# Fitting a nanobody to a bacterial acylphosphatase

How can one binder satisfy charged groups, exposed backbone and greasy side chains all at once? This site on a gammaproteobacterial acylphosphatase posed that problem. A tryptophan-bearing loop ran into a helix carrying both positive and negative charges, while another loop placed a glutamate between proline and leucine.

Target sequence: MKKIQVKVNGKVQGVWFRQSTKQVAQELGIVGYAHNLPDSSVDVVAIGEEESIRQLIHFLEKGPELALVTGITISDYHGAGFTSFTTD

Starting nanobody: QVQLQESGGGLVQAGGSLRLSCTTSGLTSGNIAYSWFRQAPGEEREFVGAIDSSDDDTDYADSVKGRFTISRDNAKNTFYLQMNSLKTEDTAVYYCAAAELSRGLGPYVFEYWGQGTQVTVSS

Backbone model:
Amino acid sequence: MKKIQVKVNGKVQGVWFRQSTKQVAQELGIVGYAHNLPDSSVDVVAIGEEESIRQLIHFLEKGPELALVTGITISDYHGAGFTSFTTD
Amino acid sequence: QVQLQESGGGLVQAGGSLRLSCTTSGLTSGNIAYSWFRQAPGEEREFVGAIDSSDDDTDYADSVKGRFTISRDNAKNTFYLQMNSLKTEDTAVYYCAAAELSRGLGPYVFEYWGQGTQVTVSS
């Protein structure tokens, strides 16, 4: 199991980003969350198998059609576990 | 065939409210993102907001957040845009649209569209 936290920068709020991330995560069996941050970025926490996490990262680098992702920052996640993938 | 049809457009004074409806047919199964877009003359089409059919989760463009609300009525195959505190800059043709949320990992695309309904907000 791989545990990551990703900060996604760009035009990523109000463009269906969190919900698209949730759909991809659910299809991959990934648990965690996608939350809007006050600085207009999106905070993604993802726990899952390494291959599934790699595929989620690939999605996050592009985002849905409406989004413009300008960059992502990936770190290890050390917090509590989850039973599902949610949005705020 | 998938069909979407808007109704409820019209003329309204600034500060007023208006409710748009979108009647759907031909969508078979799976998760659908039901959405509203708008386009003012000479401008590009703008995302207004959307609702996820599976859990009613929503997202809205910053320009309308707090003023507009999307809802669904499954029994009538209809979803709505409630527009409150309308401003003259909300004047546009409003389109309903739908995306089938694929099991692939590519970007989601809104592929089904209505023909549009005019909303005019006067001062």

Every structure and binding verdict here was computed, not measured. Numbering runs sequentially along each chain, without an antibody scheme.

Initially, the nanobody's CDR2 loop faced target W16, R18, Q19 and K22, its framework covered G14, V15 and L66, and CDR3 reached along the helix and toward P64. All swaps were made in the nanobody, each time on the best design so far, called the baseline.

## 1. D59N

When D59N was introduced, predicted binding declined sharply. In CDR2, D59 had formed a salt bridge with target R18 and hydrogen bonds to the backbone of V15 and W16. Asparagine has a similar shape, yet the complex could not be modelled reliably, suggesting that the charge mattered.

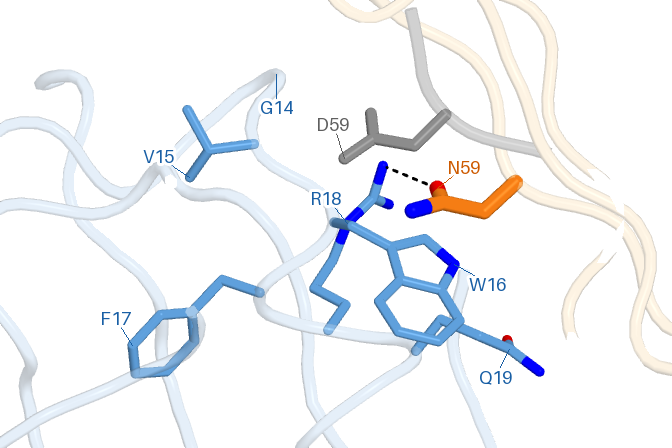
D59N beside target V15, W16 and R18, with the old side chain gray, the new one orange and target residues blue. In every panel, a dashed line is a polar contact in that particular model; the text goes by what most predictions agree on, which may be fewer bonds.

## 2. D59N, L101F and P107R

Combining D59N, L101F and P107R badly hurt predicted binding. In CDR3, L101 had rested against target Q23 and P107 against P64. No dependable binding arrangement emerged, and because D59N had been so damaging alone, the other swaps could not be judged.

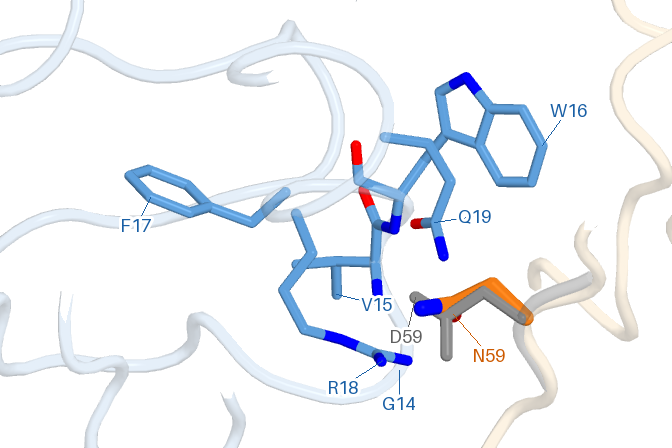
D59N near target W16 and R18, with the variant overlaid on the earlier pose.

## 3. L101M

L101M was predicted to be strongly affinity-enhancing and became the baseline. Both leucine and methionine lay against target Q23, so the contacts did not explain the gain. Methionine's flexible, unbranched chain may have fitted the helix surface more comfortably.

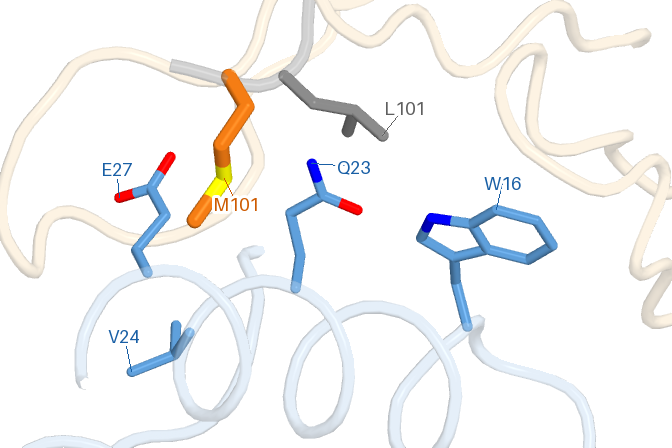
L101M with target W16, Q23, V24 and E27.

## 4. D55S and V109I

D55S with V109I rendered the modelled binder far less sticky. D55 in CDR2 had paired with target K22, whereas V109 in CDR3 had only grazed E65. The new design's placement was uncertain. Losing the salt bridge was a plausible cause, although neither swap was tested alone.

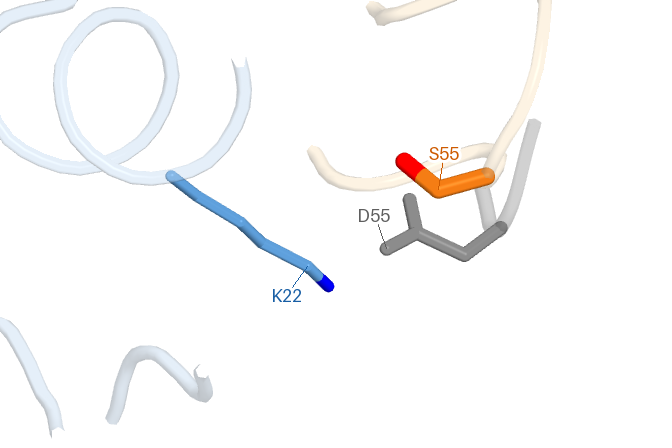
D55S beside target K22.

## 5. F110I

With F110I in the baseline, computed binding fell steeply. This CDR3 phenylalanine had only brushed target E65 and L66. Isoleucine gained a backbone hydrogen bond to E65, but binder D57 lost its hydrogen bond and packing with target Q19. The ring may have helped position the wider interface.

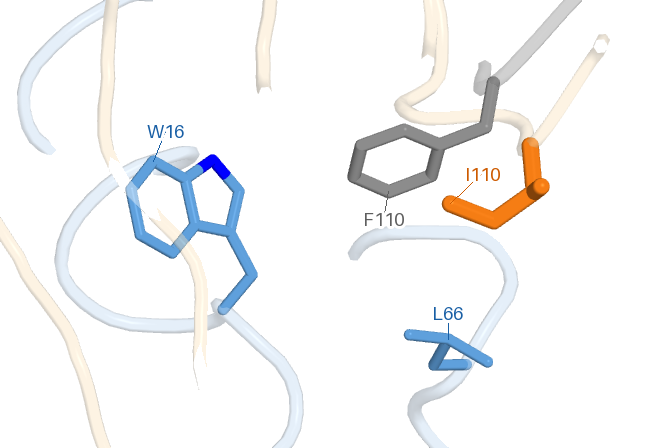
F110I with target W16 and L66.

## 6. D59V

Evaluation of D59V showed severe harm to predicted binding, with no clear docking position. Valine could replace neither the salt bridge to target R18 nor the side-chain hydrogen bond to the W16 backbone. Hydrophobic packing was apparently no substitute for these polar contacts.

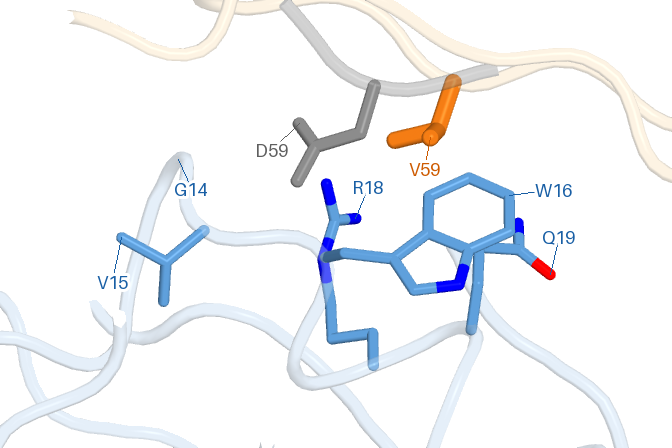
D59V among target G14, W16, R18 and Q19.

## 7. G104L and Y108I

The CDR3 pair G104L and Y108I was predicted to enhance affinity, and both entered the baseline. Leucine packed against target E27, which glycine had scarcely reached, while isoleucine retained tyrosine's contacts with target S20 and Q23. Added nonpolar surface at 104 may have helped, but the contributions were not separated.

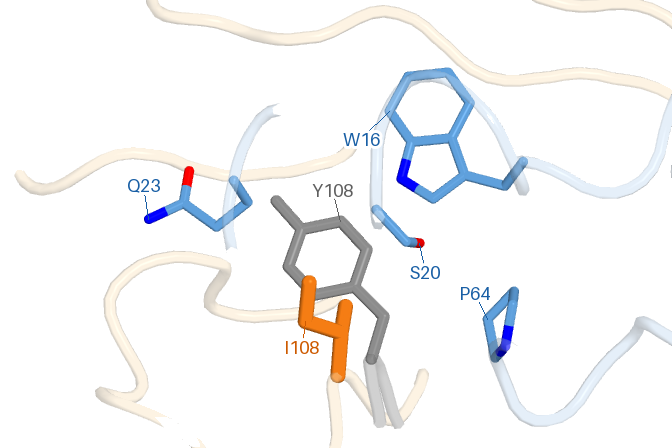
Y108I with target W16, S20, Q23 and P64.

## 8. S54T and A99M

S54T plus A99M made the binder less sticky in the prediction. Position 54 in CDR2 made no lasting contact either way, and M99 in CDR3 just reached target W16. Binder I108 gained packing with target F59 and P64 and a backbone hydrogen bond with E65, leaving the decline unexplained.

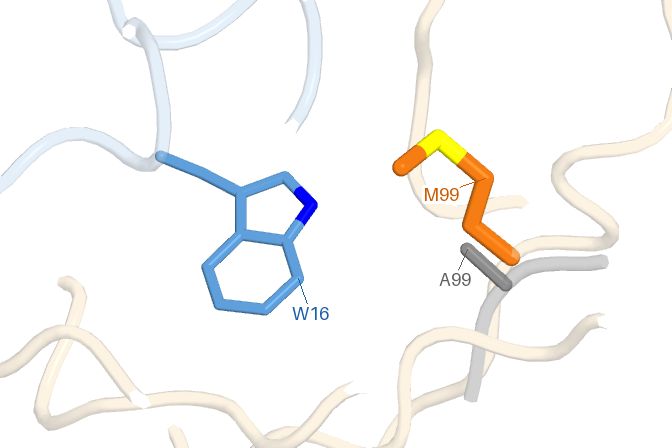
A99M near target W16.

## 9. A99M

When A99M was introduced alone, predicted binding again declined, so S54T was not needed for a loss. Methionine skimmed target W16, binder L104 reached target L28, and binder I108 added F59 and P64. The extra bulk may have shifted CDR3 at a cost that outweighed these contacts.

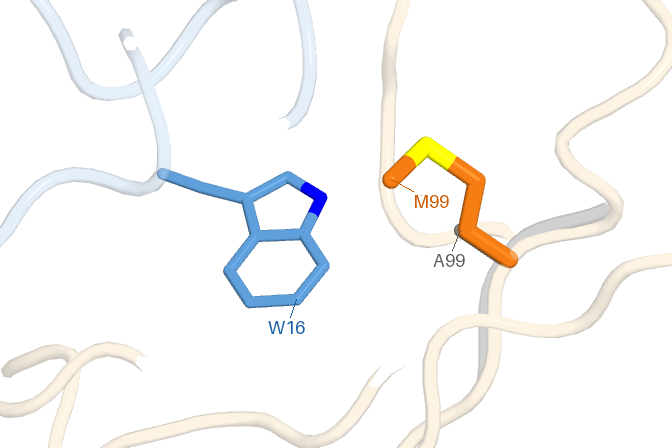
A99M alongside target W16.

## 10. V109T

V109T neither helped nor hurt computed binding and was not retained. Threonine sat more closely against target E65 than valine had. The side chains are similar in size and branching, which probably made the exchange easy to accommodate.

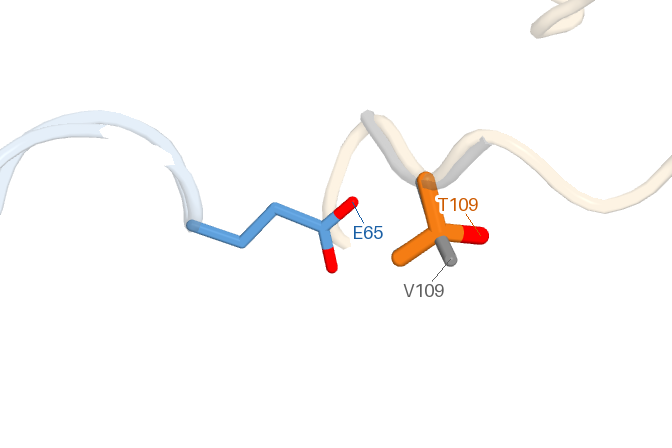
V109T beside target E65.

## 11. D52G and D59N

D52G with D59N was predicted to lower affinity greatly, and no trustworthy complex resulted. Glycine removed a CDR2 side chain that had leaned on target W16, while asparagine removed the charge facing R18. Any room or flexibility that glycine provided did not rescue D59N.

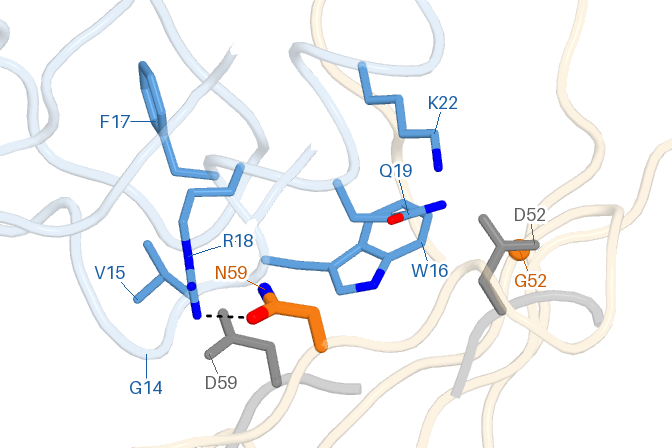
D59N and D52G with target W16, R18, Q19 and K22.

## 12. D59R

D59R left the modelled nanobody much less sticky, with its orientation unresolved. A long, positive side chain replaced the short acid that had engaged target R18 and the neighbouring backbone. Charge repulsion and crowding may have compounded the loss of those bonds.

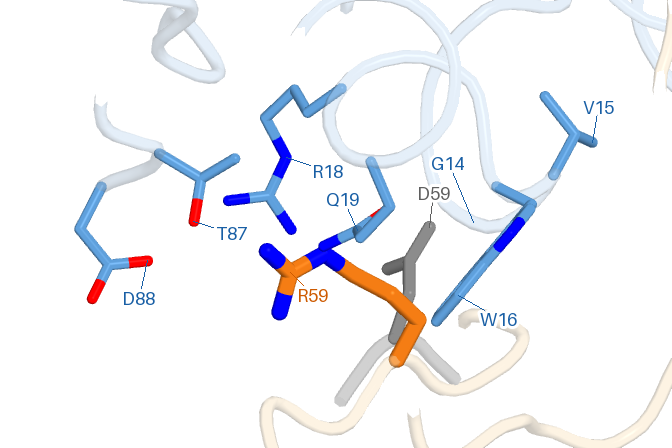
D59R near target W16, R18 and T87, with the variant superimposed on the earlier pose.

## 13. D56G

On introducing D56G, predicted binding held steady, and the baseline was unchanged. Neither residue kept contact with the target. Unlike D59, this CDR2 aspartate had no partner across the interface, which probably explained why it was dispensable.

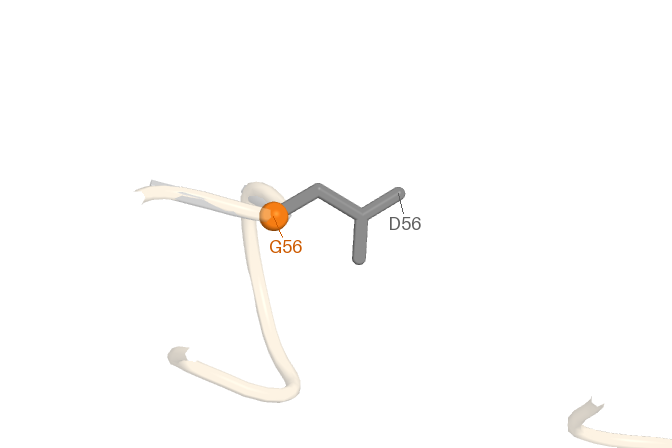
D56G, with no target residue near enough to draw.

## 14. L105F

L105F made no appreciable difference to computed binding and was set aside. The CDR3 leucine had touched target L28, and phenylalanine reached both V24 and L28. This hydrophobic patch seemed to accept either side chain without rewarding the larger one.

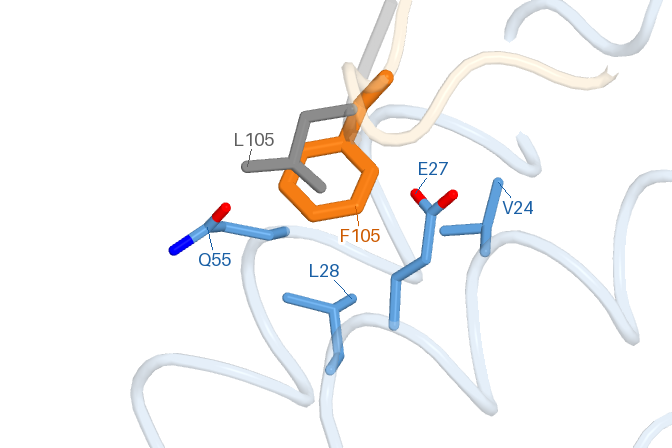
L105F with target V24, E27, L28 and Q55.

## 15. S54T, E100N and V109T

Together, S54T, E100N and V109T were predicted to preserve affinity, and none was carried forward. Binder positions 54 and 100 remained without stable contacts, and 109 only grazed target E65. Even losing a charge was tolerated, presumably because these positions were peripheral.

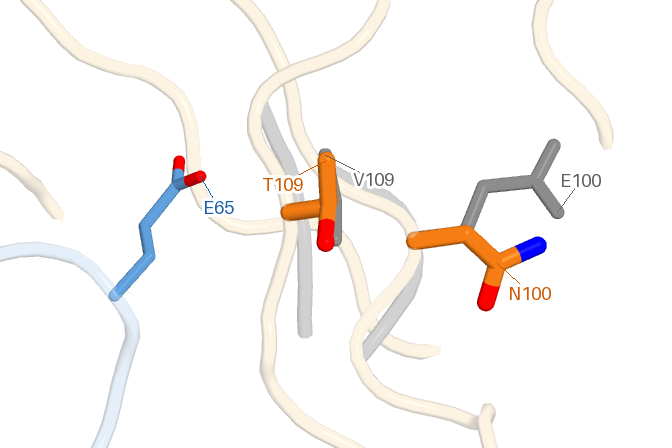
V109T and E100N with target E65.

## 16. D59G, L105G and V109T

D59G, L105G and V109T rendered the binder far less sticky in the model, which offered no convincing placement. The glycines stripped away side chains that had met target R18 and L28. Earlier designs made the loss of D59 a likely cause, although L105G could have contributed.

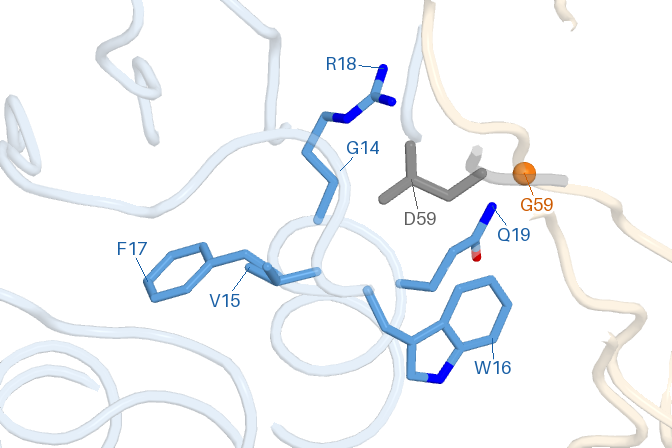
D59G beside target V15, W16 and R18.

## 17. D57N, T58S and L104Y

When D57N, T58S and L104Y were introduced, predicted binding dropped heavily. Binder position 57 traded its salt bridge to target K22 for a hydrogen bond and lost its bonds to Q19 and T87. Serine 58 kept the backbone hydrogen bond to target Q19, while tyrosine 104 added packing on L28 and a hydrogen bond to Q55. The losses at 57 probably dominated, though that swap was not isolated.

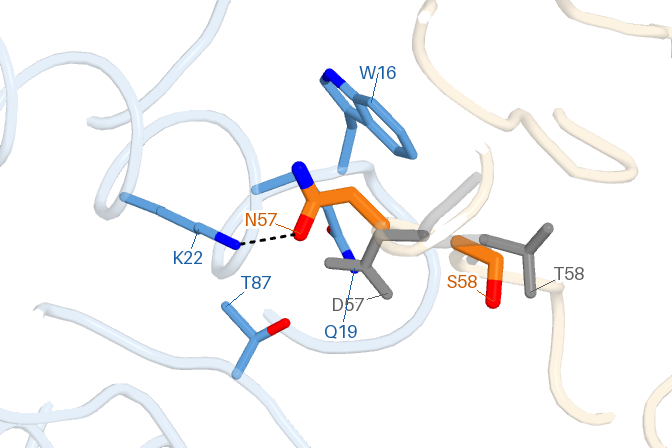
D57N and T58S with target W16, Q19, K22 and T87.

## 18. A99M, I108M and V109T

The combination of A99M, I108M and V109T helped predicted binding and became the baseline. M108 kept target S20 and Q23, adding P64 and a backbone-to-backbone hydrogen bond with E65. T109 packed against target E65, while M99 made no persistent contact. Alone, A99M had been harmful and V109T neutral, which pointed to I108M or to cooperation among the swaps.

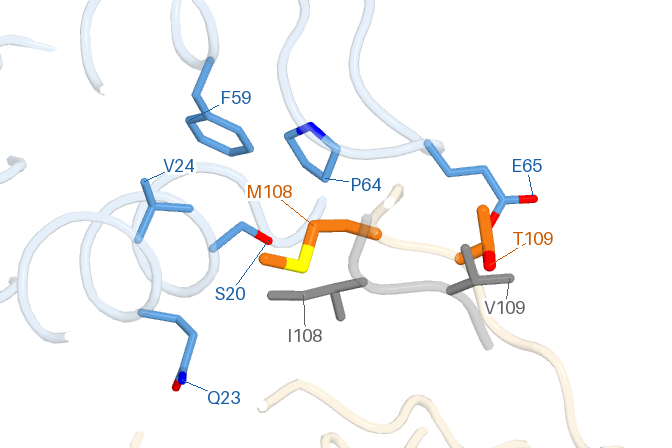
I108M and V109T with target S20, Q23, P64 and E65.

## 19. D55Q

D55Q was predicted to be affinity-lowering and was not kept. The salt bridge to target K22 became a hydrogen bond. Elsewhere, binder D57 lost its hydrogen bond to target Q19, and binder L104 its packing on E27. A neutral amide appeared to serve the lysine less well than a carboxylate.

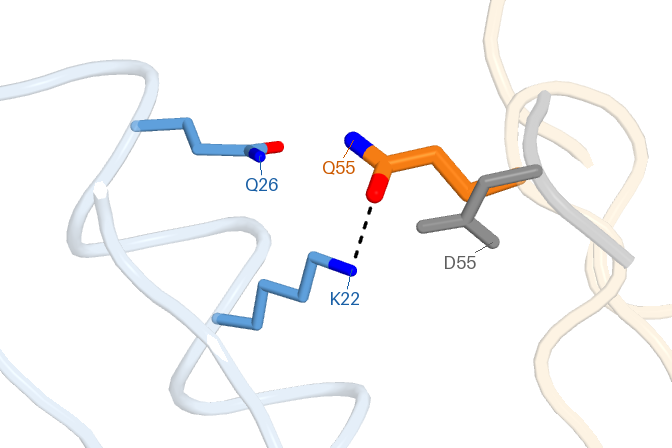
D55Q beside target K22 and Q26.

## What this target wants from a binder

Design 18 was the best overall, with far better predicted binding than the start. It carried A99M, L101M, G104L, Y108M and V109T, all in CDR3.

Final sequence: QVQLQESGGGLVQAGGSLRLSCTTSGLTSGNIAYSWFRQAPGEEREFVGAIDSSDDDTDYADSVKGRFTISRDNAKNTFYLQMNSLKTEDTAVYYCAAMEMSRLLGPMTFEYWGQGTQVTVSS

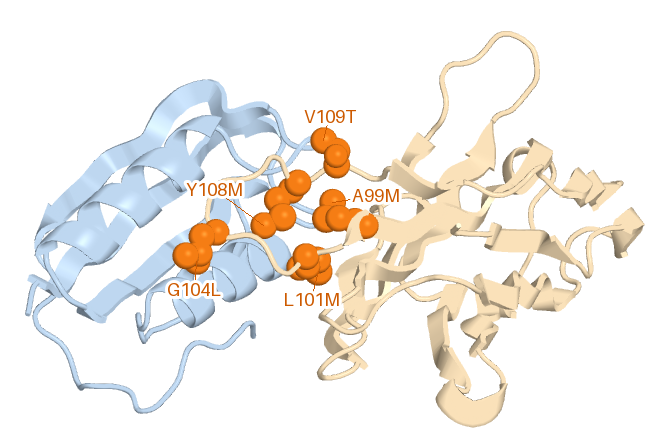
The final complex, with the target pale blue, the binder pale orange and changed side chains as orange spheres.

The predictions favored keeping the acids of CDR2 that had target partners. The clearest case was D59, which engaged R18 and the backbone of V15 and W16. D55 and D57 both paired with target K22, although the evidence for D57 came from a combined swap. Binder A33, A50 and D52 surrounded target W16, and framework F37 and F47 covered L66, but none was tested individually.

In CDR3, the predictions favored methionine at 101 against target Q23 and the original phenylalanine at 110. Within combinations, they also favored leucine at 104 against target E27 and L28, and methionine at 108 against S20, Q23 and P64. Binder positions 54, 56, 100 and 109 tolerated some change, and 105 accepted an aromatic ring.

The models argued against neutralizing or reversing the paired acids, and against judging a swap by contacts alone: added contacts sometimes accompanied weaker predicted binding, and a ring that hardly met the target proved costly to replace.